Reshaping a nanobody interface with a CRM domain protein

The surface this nanobody covers combines an exposed β-strand edge, an acidic helix beside it, and part of a charged helix near the N-terminus. It belongs to a CRM domain-containing protein from Desulfurococcaceae. All structures and outcomes here are predicted by a model, and none has been measured in an experiment.

Target sequence: MRVDEEVHDKGIRERIKARIAGKTDLQLGKNGLTQGFIDEVKLRLEKHGVVKIRVLKSFRSNYTGDLEELAERIAGLSGGRVYEVRGFTITLVATPRREGEGRPG

Starting nanobody: EVQLVESGGGLVQPGGSLTLSCAASGFLFDLYSMAWYRQAPGKKRELVAGIFSGGGAKYDDSVKGRFTISRDNAKNSVYLQMNSLRAEDTAVYYCARSRSLLNPDEVDVWGQGTLVTVSS

The two are predicted to dock like this:
Amino acid sequence: MRVDEEVHDKGIRERIKARIAGKTDLQLGKNGLTQGFIDEVKLRLEKHGVVKIRVLKSFRSNYTGDLEELAERIAGLSGGRVYEVRGFTITLVATPRREGEGRPG
Amino acid sequence: EVQLVESGGGLVQPGGSLTLSCAASGFLFDLYSMAWYRQAPGKKRELVAGIFSGGGAKYDDSVKGRFTISRDNAKNSVYLQMNSLRAEDTAVYYCARSRSLLNPDEVDVWGQGTLVTVSS
């Protein structure tokens, strides 16, 4: 593990501890996986390092599948990684920023 | 240094059971997804089972109901319980740390592998 990844990961662990018992941050409902929803996931990952998503019945009624695959899809679209899938809650965490991947203008 | 060390492989009869272990070190284990892959001679390395750091598991269809992946974050270890073993389960089994359980190209650390042979 690179040193910058270890420092980033320790920060993420602390944020998970602070939020693990808390309320979900975002809800995935009838509107589905819109660009707006993915942008909100990205913003929370950048700002907080962790995002908890509840997958509502209004989404699930037309999504009969593997919630683990849904979680990985959201992670891929948002640039995060899946921490946990439990019940109908998906928790994503931020990945370390790579050298040269700083915020463009 | 990130390391994954597999153990528990061996020779077992069809219908038998075996438990594989993987000891992890050098990273914050409880933040990462872990997986078991396997590779039979002349075949592609394929996902057997994966487990998210906080919970949730995914299995290849060929092993569902027979294999169970688990982890112990306090011991930095991941396990694969293999029951009802068949000849086609013969392979080298690899512990892996992965960024995604859907794509083997997302594995960023591999173990050395442990051989499982199912033969009468």

Residues are numbered sequentially along each chain, without an antibody numbering scheme. At the start, the binder's CDR1 lies against target Asp9 and Arg13, CDR2 pairs with the strand at Tyr83 and Val85, and CDR3 meets the acidic helix around Glu72. Each round modifies the current lead, the best design so far, and is judged against it.

Round 1 makes K58N in CDR2, and computed binding goes down. Binder Lys58 forms salt bridges with target Asp66 and Glu69. Asparagine is shorter and neutral, so it probably gives up both the reach and the charge that suit this acidic patch. The model cannot place the variant reliably, and the starting design stays.

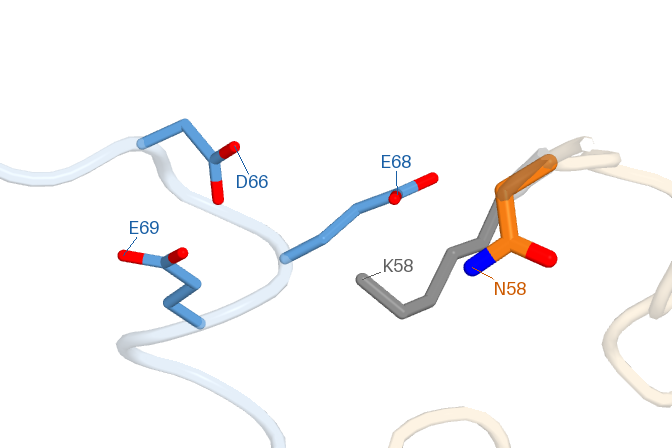
K58N beside target Asp66, Glu68 and Glu69, with the old side chain in gray, the new one in orange and target residues in blue. Each close-up shows one of several predicted models, with close polar atoms joined by dashes; the text goes by what most predictions agree on, which may be fewer bonds.

Round 2, D30S+G54K+K58R, is predicted to diminish binding. In the current lead, Asp30 of CDR1 pairs with target Arg13, Gly54 of CDR2 bonds backbone to backbone with target Tyr83, and Lys58 engages the acidic patch. A lysine in place of glycine might crowd the strand pairing, but without a dependable structure, no single substitution can be blamed.

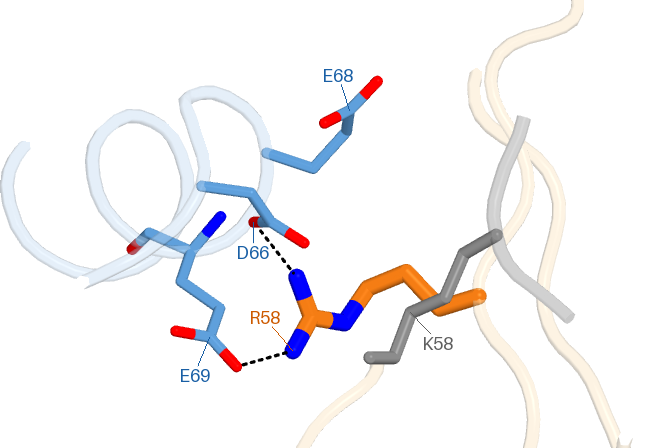
K58R with target Asp66, Glu68 and Glu69.

With D30S+G55D in round 3, the nanobody is less likely to bind, by the model. Serine removes the charge that binder Asp30 offers target Arg13. Binder Gly55 hydrogen bonds to the backbone of target Val85, and an aspartate there would bring negative charge near target Glu84. Either could hurt, and the variant's position is too uncertain to tell.

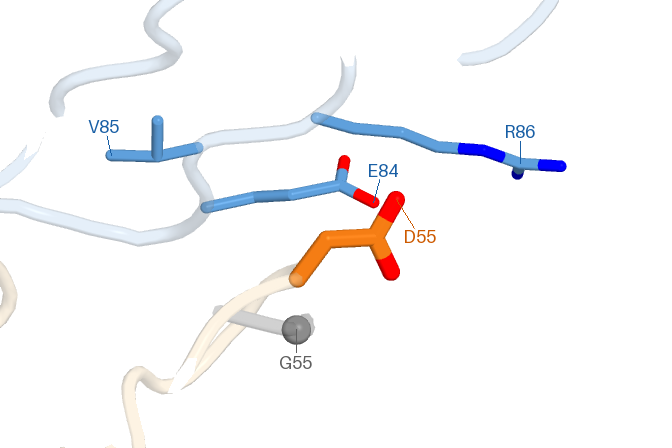
G55D, with the variant laid onto the earlier design's pose, near target Glu84, Val85 and Arg86.

Round 4 tries Y32Q in CDR1, and computed binding falls. Binder Tyr32 hydrogen bonds to target Asp9 and rests against Asp9 and Arg81. Glutamine can also form hydrogen bonds, so the missing aromatic surface may be the cost, though no clear binding arrangement emerges to confirm this.

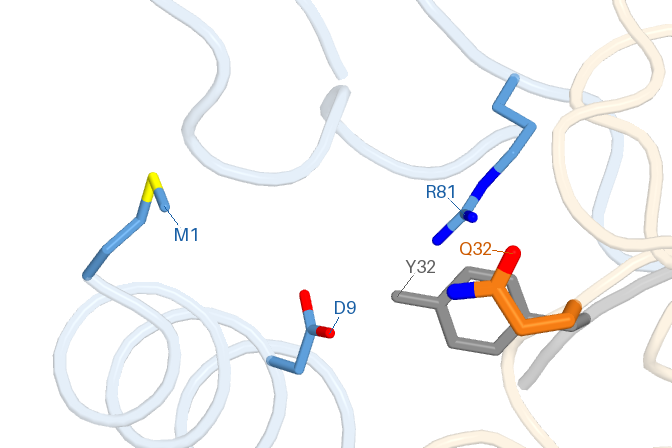
Y32Q with target Met1, Asp9 and Arg81.

In round 5, L31V+S100F is predicted to weaken binding. Leu31 in CDR1 lies against target Asp9 and Arg13, while Ser100 in CDR3 hydrogen bonds to target Glu72. Valine shortens the first side chain, and phenylalanine replaces the second's hydroxyl with a bulky nonpolar ring. The modelled complex is unreliable, and their effects cannot be separated.

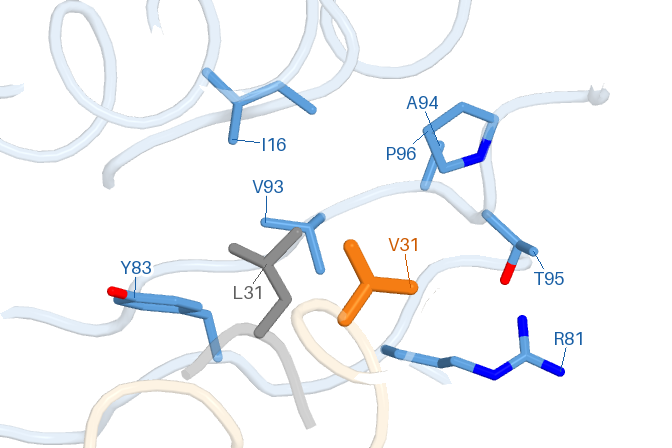
L31V among target residues including Ile16, Arg81, Tyr83 and Val93.

Round 6 makes S53I+S100R, and computed binding goes up. Ser53 in CDR2 hydrogen bonds to the backbone of target Tyr83, whereas Ile53 gives up that bonding and nestles against Arg81 and Tyr83. Binder position 100 trades its bond to target Glu72 for contact with Gly76. The nanobody shifts, parting its Tyr32 from target Asp9 and its Phe52 from target Val85. Better packing by the larger side chains may outweigh these losses, but the credit belongs to the pair. Both enter the current lead.

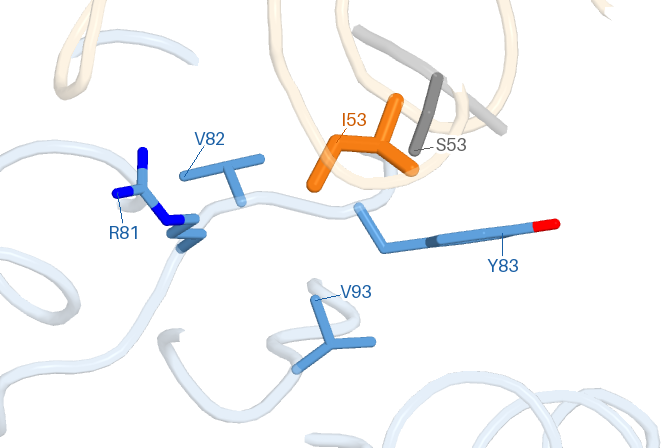
S53I with target Arg81, Val82, Tyr83 and Val93.

Round 7 tests K58R alone, which is predicted to boost binding. In the current lead, Lys58 forms a salt bridge only with target Asp66, while Arg58 reaches Asp66, Glu68 and Glu69. Binder Tyr32 also gains contact with target Pro96. Arginine's broad charged group seems suited to spanning clustered carboxylates, and it is kept. Its presence in round 2 shows that a losing combination can contain a substitution that helps in another setting.

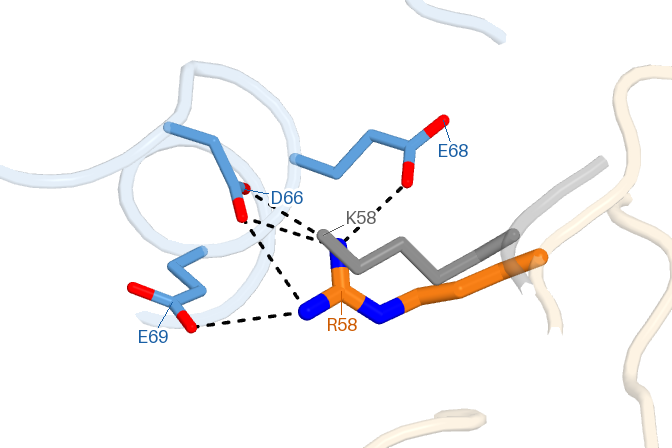
K58R beside target Asp66, Glu68 and Glu69.

D30E+F52R+R99K, in round 8, sends computed binding sharply down. Beforehand, binder Asp30 pairs with target Arg13, Phe52 of CDR2 covers target Glu68 and Val82, and Arg99 of CDR3 touches target Arg81 despite their like charges. Replacing an aromatic ring with a charge beside valine is the most drastic change, but it remains only a suspect, since the model settles on no convincing complex.

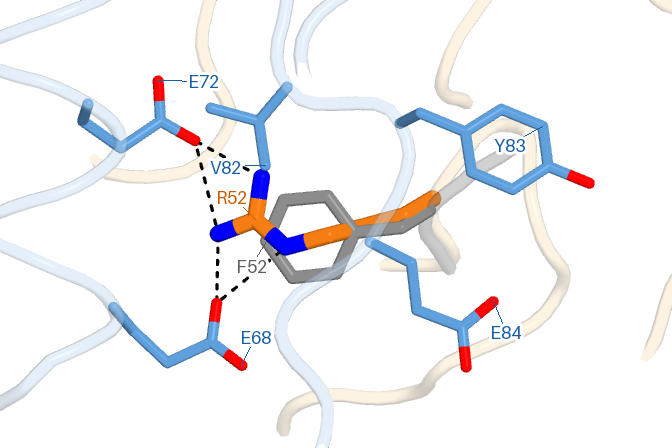
F52R with target Glu68, Glu72, Val82, Tyr83 and Glu84.

Round 9 brings L31H+L101V+L102Y, and the design is far less likely to bind, by the model. The current lead's Leu31 contacts target Asp9, Arg13 and Arg81. In CDR3, the Leu101 backbone bonds to target Glu72, and Leu102 leans on target Glu69 and Glu72. Altered side-chain shapes could disturb either loop, but there is no trustworthy placement to inspect.

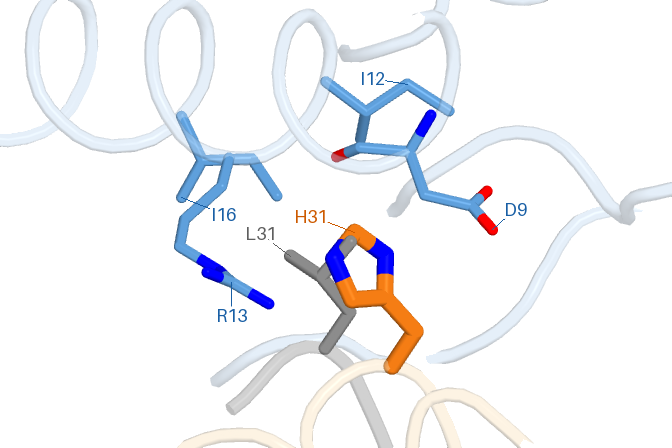
L31H with target Asp9, Ile12, Arg13 and Ile16.

Round 10 makes L31D, and computed binding rises. Binder Asp31 keeps the backbone bond to target Arg81, but exchanges leucine's contacts with Asp9 and Arg13 for contact with target Ile12 and a hydrogen bond to its backbone. As the nanobody shifts, Ile53 and Gly55 gain backbone pairing with target Tyr83 and Val85, and Phe52 regains Val85. The salt bridges from binder Asp30 to Arg13 and from Arg58 to Glu68 disappear, as does Tyr32's contact with Pro96. The benefit may therefore come largely from a better-seated CDR2. Asp31 is carried forward.

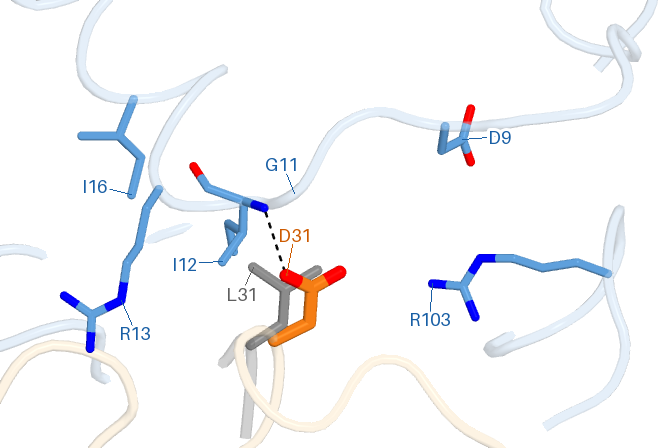
L31D among target residues including Asp9, Ile12 and Arg13.

I53W, in round 11, is predicted to diminish binding greatly. Binder Ile53 both touches target Tyr83 and pairs with its backbone. This position accommodates serine and isoleucine, so tryptophan may simply be too large to let the strands meet. The model finds no secure fit for it.

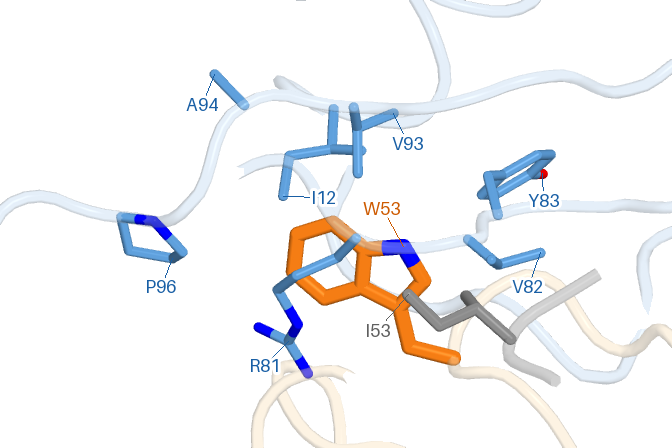
I53W among target residues including Arg81, Tyr83 and Val93.

Round 12 tries G56S in CDR2, and computed binding goes down. Binder Gly56 only grazes target Glu68 and Val85, whereas Ser56 contacts Glu84 and hydrogen bonds to the Val85 backbone. Binder Asp30, Ile53 and Arg58 also regain target Arg13, Arg81 and Glu68, respectively. However, binder Phe52 and Gly55 lose their hold on Val85, and framework Lys64 loses a salt bridge with target Asp66. The new contacts apparently fail to repay those displaced, and glycine stays.

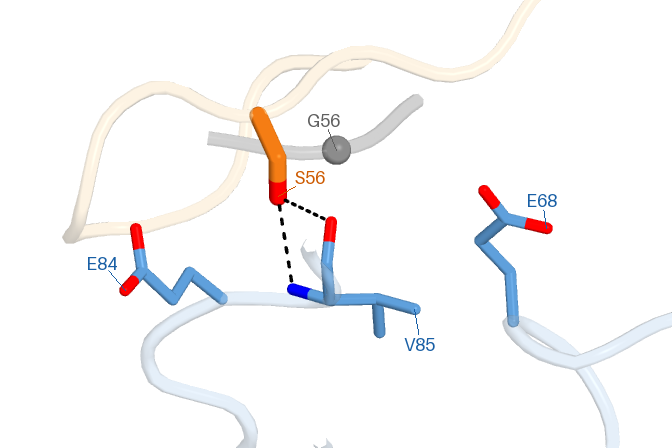
G56S with target Glu68, Glu84 and Val85.

With G54S+L101D+L102S in round 13, computed binding drops steeply. In the current lead, Gly54 pairs with target Tyr83, Leu101 covers target Glu72, Ala75 and Gly76, and Leu102 touches Glu72 and bonds to it through its backbone. The substitutions strip nonpolar surface from CDR3, add an acid near a glutamate and put a side chain into the strand pairing. Any could contribute, and the variant's arrangement is unresolved.

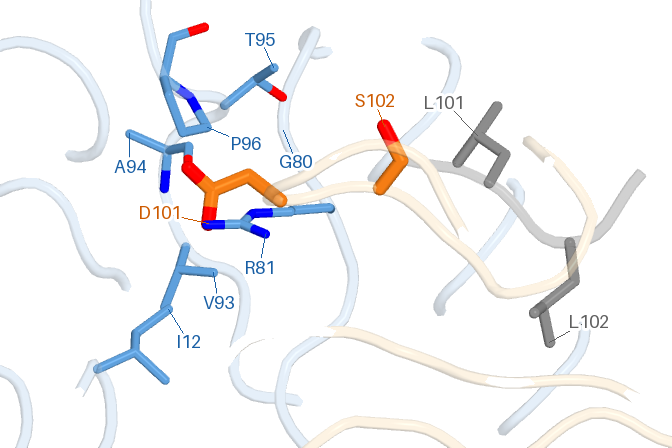
L101D+L102S, with the variant laid onto the earlier design's pose, and target residues including Gly80, Arg81 and Thr95.

Round 14 combines F52Y+G56S+N103T, and the nanobody is more likely to bind, by the model. Binder Tyr52 keeps phenylalanine's contacts with target Glu72 and Val82, drops those with Glu68 and Val85, and adds a hydrogen bond to Glu72. Ser56 lies against target Glu84 and Val85, again bonding to the Val85 backbone as Gly55 lets go. CDR3 position 103 has no stable contact before or after. Elsewhere, the binder's Gly54 backbone gains a bond to target Arg86, while framework Asp61 approaches the like-charged target Asp66. Since G56S alone lowers computed binding, the tyrosine hydroxyl is a plausible contributor, though no variant isolates it. All three join the current lead.

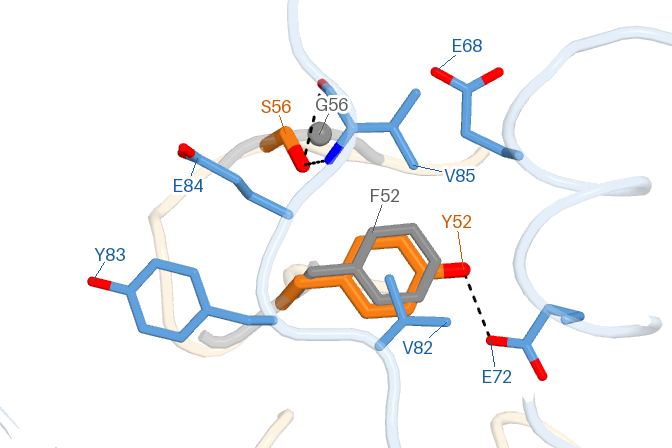
F52Y+G56S with target Glu68, Glu72 and Val82 through Val85.

In round 15, Y52W+I53K is predicted to diminish binding severely. Tryptophan lacks the hydroxyl that binder Tyr52 offers target Glu72 and needs more room beside Val82. Lysine puts a charge where Ile53 meets target Tyr83, near the positive Arg81. Both explanations are inferences, as the model cannot position this variant with confidence.

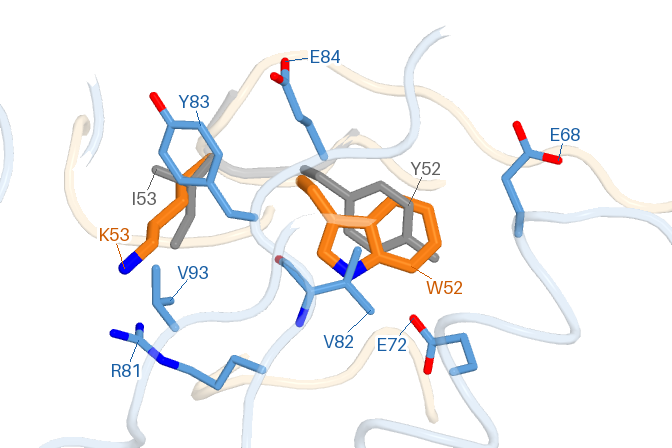
Y52W+I53K, with the variant laid onto the earlier design's pose, near target residues including Glu72, Arg81, Val82 and Tyr83.

Round 16 makes D31N+Y52K+L102I, and computed binding goes far down. Asp31 in the current lead now forms a salt bridge with target Arg13, which neutral asparagine cannot retain. Lysine removes the ring lying against target Glu72 and Val82, and isoleucine moves a branch closer to the backbone that bonds to Glu72. No credible complex emerges to distinguish these possible costs.

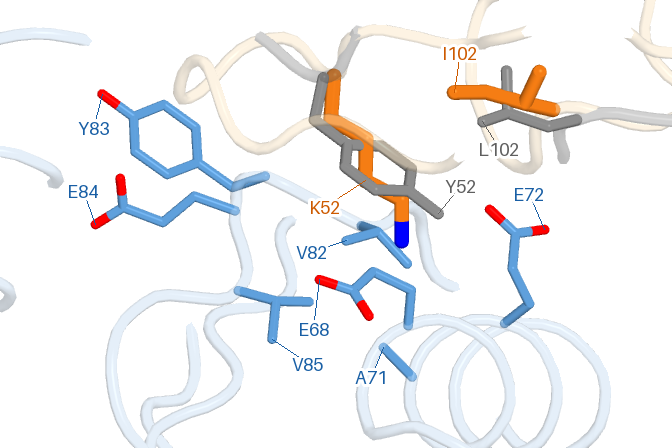
Y52K+L102I, with the variant laid onto the earlier design's pose, near target residues including Glu68, Glu72 and Val82.

D30S+D105G, in round 17, leaves the design much less likely to bind, by the model. Binder Asp30 only brushes target Arg13, Asp105 in CDR3 has no lasting target contact, and neither replacement gains one. Yet the nanobody adopts a different orientation. The direct contacts do not explain this result.

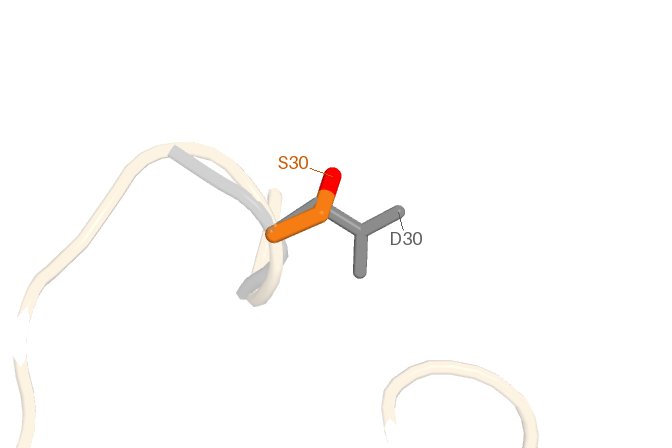
D30S, with the old binder laid onto the new pose and no target residue close enough to draw.

The best design overall comes from round 14 and carries L31D+F52Y+S53I+G56S+K58R+S100R+N103T. By the model, it is far more likely to bind than the starting nanobody, and its interface is predicted with confidence.

Final nanobody: EVQLVESGGGLVQPGGSLTLSCAASGFLFDDYSMAWYRQAPGKKRELVAGIYIGGSARYDDSVKGRFTISRDNAKNSVYLQMNSLRAEDTAVYYCARSRRLLTPDEVDVWGQGTLVTVSS

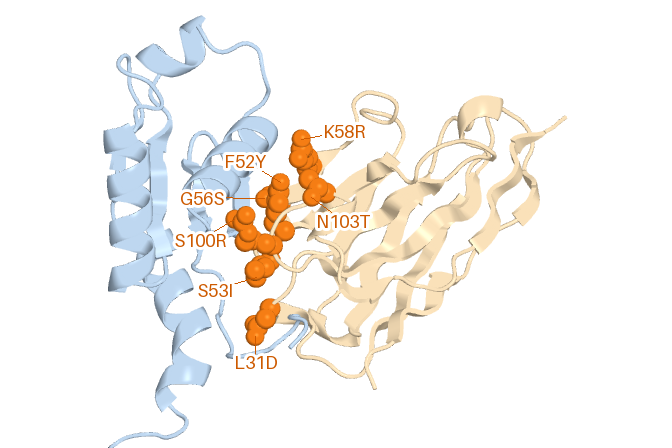
The whole final complex, with the target in pale blue, the binder in pale orange and side chains that differ from the start as orange spheres.

Against this target, the predictions favor a CDR2 that lies closely along the exposed strand. Binder Ile53 and Gly54 pair with the backbone of target Tyr83, suggesting a medium-sized nonpolar residue followed by glycine. Position 52 does best with a single aromatic ring, with tyrosine covering target Val82 and bonding to Glu72. Ser56 reaches target Val85, but is favored only alongside other substitutions. At position 58, arginine is preferred to lysine and lysine to asparagine. In the final model Arg58 rests against target Glu68 and Glu72, while binder Lys64 supplies the salt bridge to Asp66.

On the flanks, the predictions favor binder Asp31 facing target Arg13, Arg100 bonding to the backbone of target Ala75 and Gly80, and leucines at 101 and 102 against the acidic helix. They argue most directly against tryptophan at 53, asparagine at 58 and glutamine at 32. Positive charge or tryptophan at 52, replacement of Asp30, Gly54 or Gly55, and loss of the CDR3 leucines also look worth avoiding, although that evidence comes only from combined substitutions.